Client: My target is a bacterial FadR family transcriptional regulator, with this sequence: MSIKSIQKNNIVNSVFEQMNEHIRSGYWEVGSKIPSEIQLCEMFQVSRVSVRSAIQKLRDMGIVTTHQGRGTFVAEVPNEFTFFDSGPIMRLSEKQFLDMMDFRLTVELKCLELAAQHASDEDFQSLENILNTMINNKNNYKKYTEADFEFHLAIAKASKNDVFYSVTKGIKELYYFYLEELNRVFGVTLESIEVHINIFRALQNRNSDAAQEIIKESMKENVVKMKQHLSSNK

My starting design is a 78-residue minibinder: MSYQPPLSPEIEKALDELRKKMKEIAGVKMSDDALSFFLGVWANNLQKEHGMSDEELLKLIEDYKKGDAEKIKSIFRQ

How does it sit on the target?

Consultant: The structures and binding effects we discuss, however plausible, are computed rather than measured. Residues numbered above 100 here are the target's; the rest are the binder's.

The binder's second helix lies against a mostly helical surface. Phe37 nestles among target Leu131, Ile135, Ile197, Phe200 and Arg201, while Phe38 meets Ile135, Lys138 and Ile193. Ala34 rests against Glu194 and Ile197, and Asp33 forms a salt bridge with Arg201. In the preceding loop, Ser31 hydrogen-bonds to Glu194. The binder's N-terminus reaches Gln125 and Glu128, and its C-terminal end reaches Leu190, Lys138 and Asn139.

Client: Should I expect p.Ile75Leu/p.Phe76Ile to leave binding intact, or change it?

Consultant: Change it, much for the worse, in the prediction. In the starting design, Phe76 leans on target Leu190 and Ile75 grazes Lys138. Both replacements remain hydrophobic, yet the variant cannot be placed reliably on the target. Losing the aromatic ring may matter, but there are no trustworthy new contacts to examine.

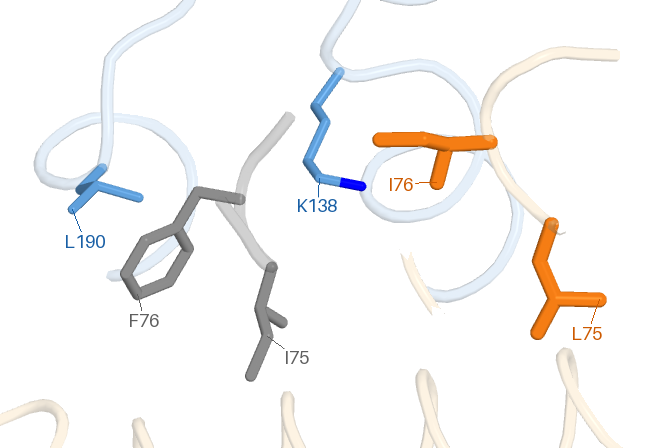
Changes p.Ile75Leu/p.Phe76Ile are laid onto the earlier pose near Lys138 and Leu190, with old side chains gray, new ones orange and target residues blue. Throughout, dashed lines are the polar contacts of just the one model drawn; the description keeps to bonds found in a majority of the models.

Client: Verdict on p.Phe76Ala/p.Arg77Gln?

Consultant: Predicted to be detrimental. Ala76 still reaches target Leu190, though a methyl group offers much less surface than a ring. Gln77 loses the backbone hydrogen bond that Arg77 makes to Asn139. Either loss could contribute.

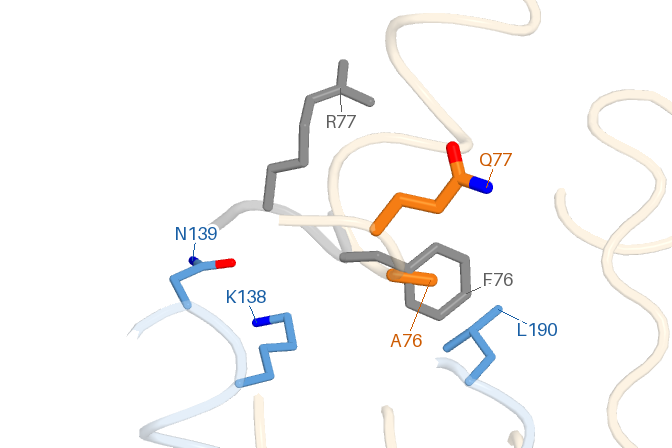
Changes p.Phe76Ala/p.Arg77Gln appear with target Lys138, Asn139 and Leu190.

Client: What is the expected affinity change for p.Gly40Ser/p.Leu57Ala/p.Gln78Glu?

Consultant: None to speak of. Positions 40 and 57 have no lasting contact with the target before or after. Gln78's backbone hydrogen bonds to target Lys138 and Asn139 fade to glancing contacts with Glu78, suggesting some tolerance at this terminus. The starting design stays.

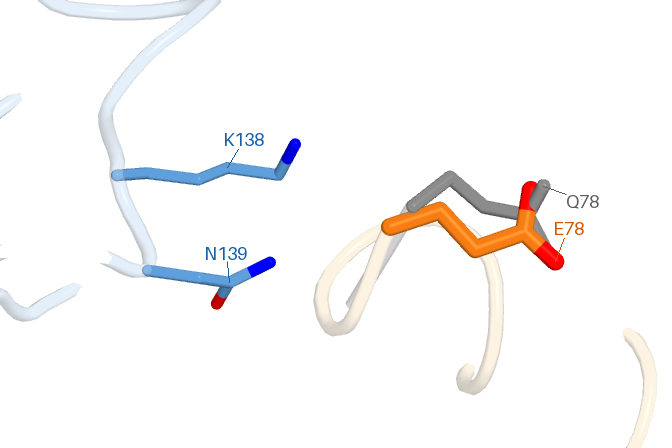
Change p.Gln78Glu appears with target Lys138 and Asn139.

Client: Would p.Met1Lys/p.Tyr3Arg alter binding or leave it intact?

Consultant: Leave it intact, by the prediction. Position 1 stays free of the target, and Arg3 only brushes Gln125, where Tyr3 rests against it. That packing seems to contribute little in this design. Neither change is kept.

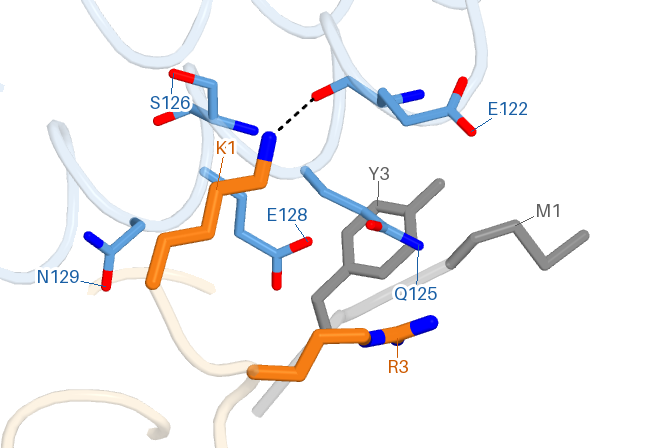
Changes p.Met1Lys/p.Tyr3Arg appear near target Gln125 and Glu128, with the old binder laid onto the new pose.

Client: Your verdict on p.Phe38Val/p.Phe76Val/p.Gln78Arg?

Consultant: Strongly detrimental, as modelled, with no dependable bound arrangement. The variant removes the rings that cover target Ile135, Ile193 and Leu190, and short, branched valines plausibly cannot fill that space. The terminal residue changes too, so the blame cannot be divided.

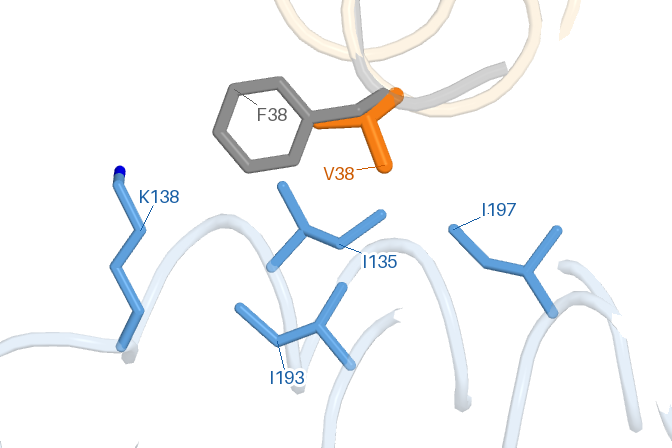
Change p.Phe38Val is laid onto the earlier pose beside target Ile135, Lys138, Ile193 and Ile197.

Client: What affinity change is expected for p.Met1Glu/p.Ile75Leu?

Consultant: Essentially none, so neither change is adopted. Glu1, like methionine, finds no regular partner, and Leu75 skims target Lys138 just as isoleucine does. Since leucine is tolerated here, p.Phe76Ile becomes the likelier cause of the first variant's decline.

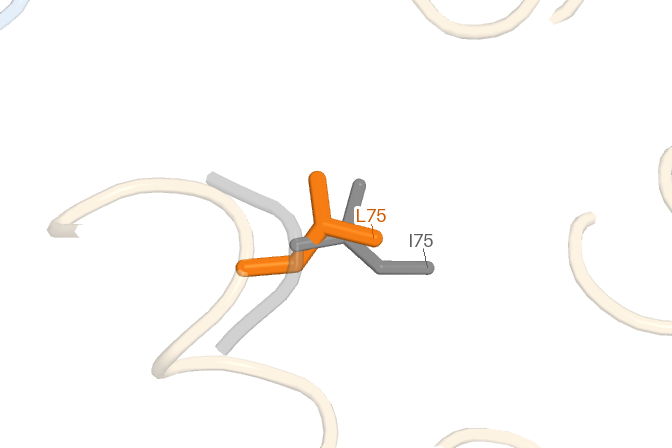
Change p.Ile75Leu is shown with no target residue close enough to draw.

Client: Should I expect p.Lys29Gln/p.Phe38Trp to change binding?

Consultant: Yes, for the worse, according to the prediction. Position 29 stays out of the interface. Trp38 keeps target Ile135 and Lys138 but loses Ile193, so the bulkier double ring may fit this patch less well than a single ring.

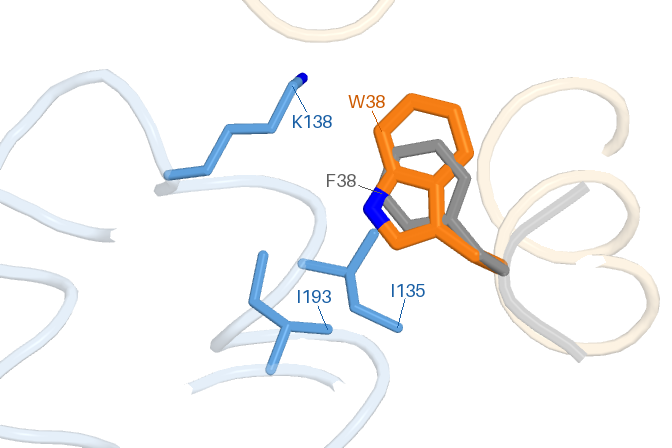
Change p.Phe38Trp appears with target Ile135, Lys138 and Ile193.

Client: Verdict on p.Gln4Leu/p.Asn44Arg/p.Arg77Asn?

Consultant: Computed to be detrimental. Position 4 still only grazes target Asn132, and position 44 remains unengaged. Asn77 gives up the backbone hydrogen bond to Asn139, while binder Asn45 gains a hydrogen bond to Asn136. That trade does not clearly explain the decline.

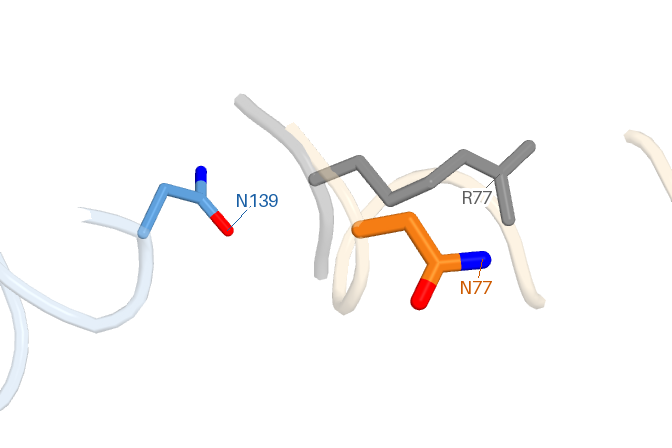
Change p.Arg77Asn appears beside target Asn139.

Client: What is the expected affinity change for p.Tyr3His/p.Phe76Trp?

Consultant: A decrease. His3 preserves the contact with target Gln125. Trp76 keeps Leu190, spreads onto Lys138, Thr189 and Ile193, and adds a backbone hydrogen bond to Lys138. These contacts do not account for the result: a broader footprint need not make a better design.

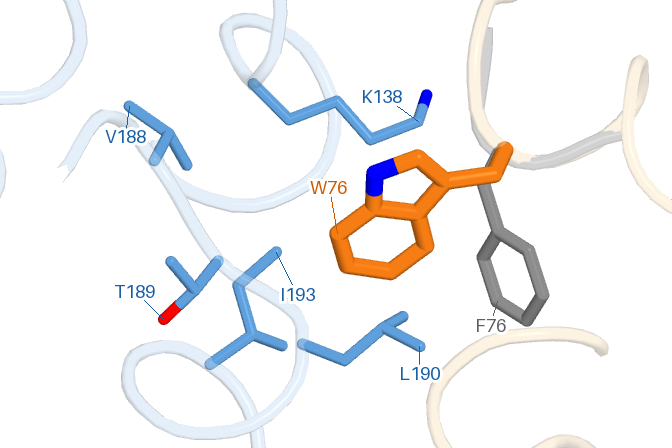
Change p.Phe76Trp appears among target Lys138, Thr189, Leu190 and Ile193.

Client: Would p.Ala34Asn/p.Asn45Ser/p.Arg77Tyr leave binding intact, or change it?

Consultant: The prediction changes sharply for the worse, and no convincing placement emerges. All three original residues touch the target: Ala34 at Glu194 and Ile197, Asn45 at Asn136, and Arg77 at Asn139. Asparagine might crowd the space alanine occupies, but any of these changes could be responsible.

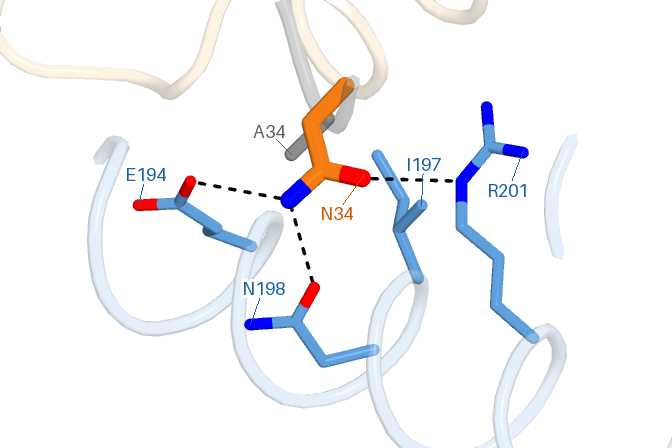
Change p.Ala34Asn appears with target Glu194, Ile197, Asn198 and Arg201.

Client: Your verdict on p.Gln4Leu/p.Phe38Tyr/p.Gln78Glu?

Consultant: Predicted to be beneficial, and all three changes carry forward into the best design so far. Tyr38 retains phenylalanine's packing against target Ile135, Lys138 and Ile193 and adds a hydrogen bond to Lys138. A single ring with a polar tip plausibly suits a hydrophobic patch bordered by lysine.

Leu4 also settles against Asn132, Glu78 loosens its hold on Lys138 and Asn139, and binder Phe37 exchanges contact with Arg201 for Glu128. Tyrosine is an attractive explanation, but its effect is not isolated.

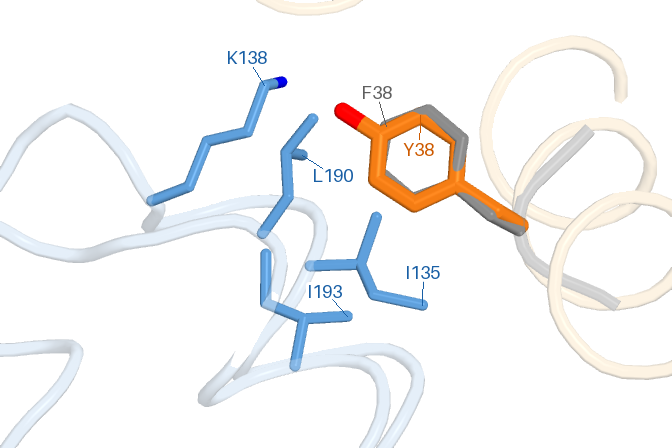
Change p.Phe38Tyr appears with target Ile135, Lys138, Leu190 and Ile193.

Client: From that design, what affinity change is expected for p.Val41Ser/p.Leu57Ala?

Consultant: An increase, and both changes are kept. Val41 simply lies against target Asn132 and Ile135. Ser41 still touches Ile135 while hydrogen-bonding to Asn132 and Asn136, so a small hydroxyl seems better matched to those amides. Position 57 remains off the interface, and its alanine also occurs in an earlier neutral variant, which points toward serine without proving it.

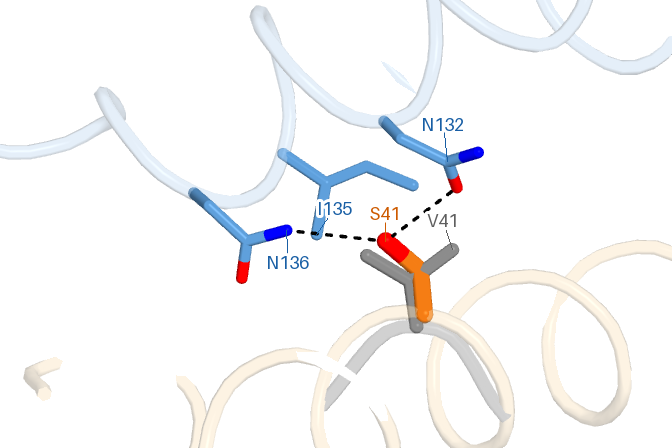
Change p.Val41Ser appears with target Asn132, Ile135 and Asn136.

Client: Should I expect p.Tyr3Ala/p.Met30Leu/p.Ala34His to leave binding intact, or change it?

Consultant: Expect a large change for the worse. Ala3 loses the backbone hydrogen bond that Tyr3 now makes to target Glu128, and Leu30 keeps Glu194 but lacks methionine's contact with Leu190. His34 gains a hydrogen bond to Asn198, yet binder Ser31 loses its backbone bond to Glu194. Extra bulk at 34 may displace the neighbouring loop, although Leu30 could disturb it too.

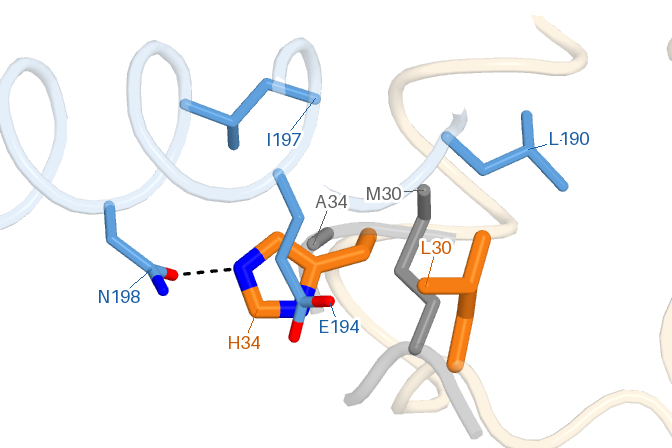
Changes p.Met30Leu/p.Ala34His appear with target Leu190, Glu194, Ile197 and Asn198.

Client: Verdict on p.Asn44Arg/p.Ile72Leu/p.Arg77Asn?

Consultant: Beneficial, as computed, so all three join the best design so far. Arg44 comes into faint contact with target Glu128 and Asn132, position 72 stays clear of the target, and Asn77 preserves the backbone bond to Asn139. Elsewhere, binder Tyr3 gains packing against Asp121, Phe200 and Gln204, while Ser41 loses its bond to Asn136.

A better seated Tyr3, or attraction between Arg44 and Glu128, may help. However, Arg44 and Asn77 also occur in an earlier variant that fares worse, so the surrounding sequence appears to matter.

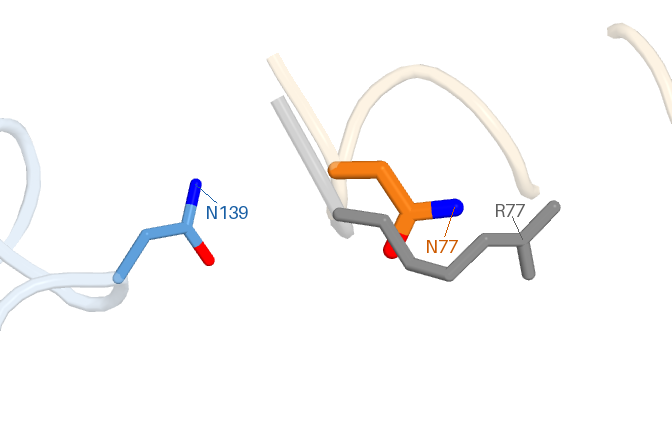
Change p.Arg77Asn is shown next to target Asn139.

Client: What is the expected affinity change for p.Asn45Gln/p.Phe76Gln?

Consultant: A decrease. Gln45, one methylene longer, still touches target Asn136 but loses the hydrogen bond Asn45 now makes there. Gln76 sets a polar amide against hydrophobic Leu190. Both are plausible costs, even though binder Tyr38 picks up contact with Leu190.

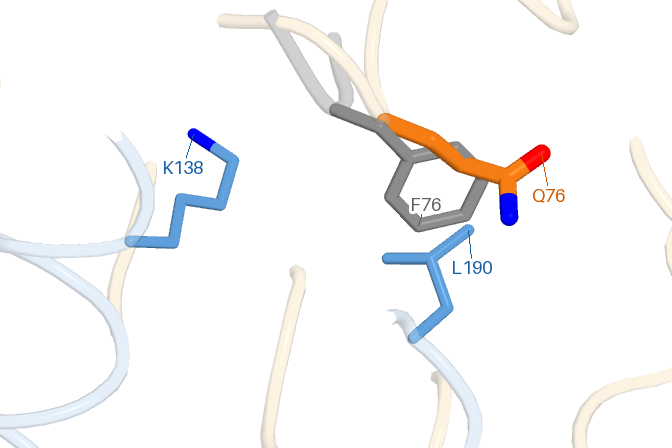
Change p.Phe76Gln appears with target Lys138 and Leu190.

Client: Would p.Tyr3Asn/p.Ala34Arg/p.Asn77Tyr alter binding or leave it intact?

Consultant: Alter it, with a far worse prediction and no credible bound structure. The variant removes a ring spanning target Asp121, Phe124, Gln125, Phe200 and Gln204, puts a long side chain where alanine meets Glu194 and Ile197, and replaces the residue bonded to Asn139. Lost packing and crowding are both possible causes.

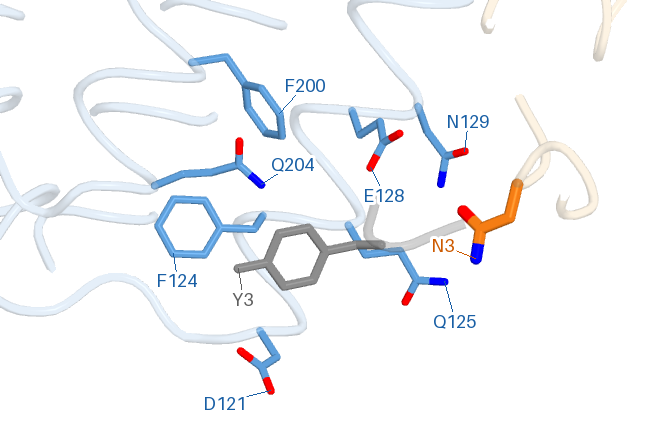
Change p.Tyr3Asn is laid onto the earlier pose near target Asp121, Phe124, Gln125, Phe200 and Gln204.

Client: Verdict on p.Ala34Lys/p.Phe76Met/p.Glu78Met?

Consultant: Predicted to be detrimental. Lys34 forms a salt bridge with target Glu194, but binder Ser31 loses its hydrogen bonds to that residue and Met30 leaves Leu190. Met76 keeps Leu190, both new methionines make backbone bonds to Lys138, and Ser41 regains Asn136. As with His34, a new polar interaction seems to come at the expense of the adjacent loop.

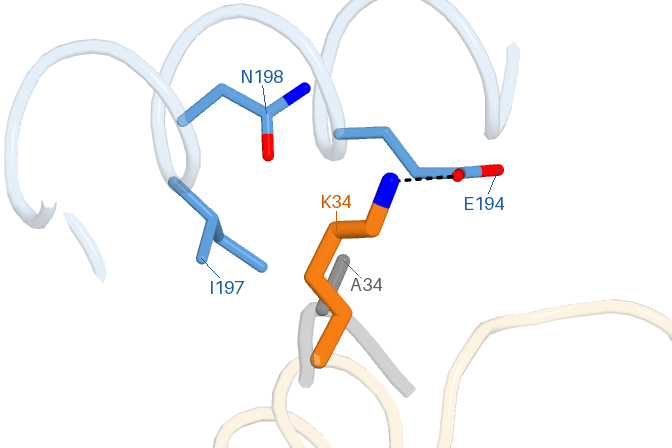
Change p.Ala34Lys appears with target Glu194, Ile197 and Asn198.

Client: Which design is best overall?

Consultant: The one carrying p.Gln4Leu/p.Phe38Tyr/p.Val41Ser/p.Asn44Arg/p.Leu57Ala/p.Ile72Leu/p.Arg77Asn/p.Gln78Glu. It is predicted to be far better than the start, with a confidently modelled interface.

Its sequence is: MSYLPPLSPEIEKALDELRKKMKEIAGVKMSDDALSFYLGSWARNLQKEHGMSDEEALKLIEDYKKGDAEKLKSIFNE

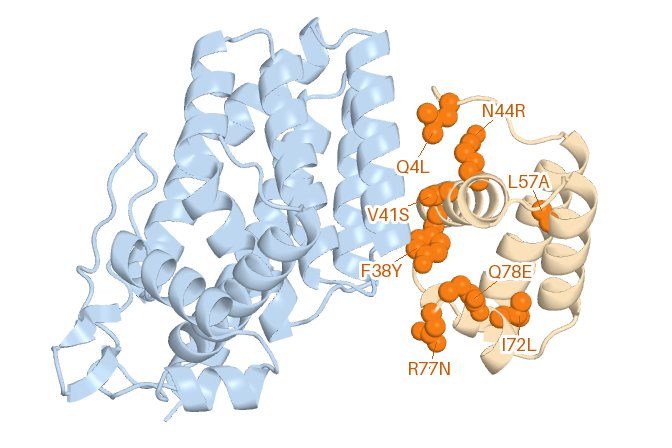
The final complex shows the target in pale blue and the binder in pale orange, with side chains that differ from the start as orange spheres.

Client: So what does this target want from a binder?

Consultant: The predictions favor an aromatic centre on the second helix: Phe37, never varied here, against target Leu131, Ile135, Ile197 and Phe200, and Tyr38 covering Ile135 and Ile193 while bonding to Lys138. Beside it, they favor short polar side chains, with Ser41 and Asn45 meeting target Asn132 and Asn136. Ser31 pairs with Glu194, and acidic Asp33 with Arg201.

At the edges, they favor Phe76 and Met30 on target Leu190, and Tyr3 near Phe124 and Phe200. Binder positions 77 and 78 hold Asn139 and Lys138 through backbone bonds and accept more than one side chain.

They argue against enlarging Ala34, replacing Phe76, or putting valine or tryptophan at 38. Every such variant fares worse, though always with other changes present, so these rules remain inferences. They also favor weighing each new hydrogen bond or salt bridge against the contacts it may displace.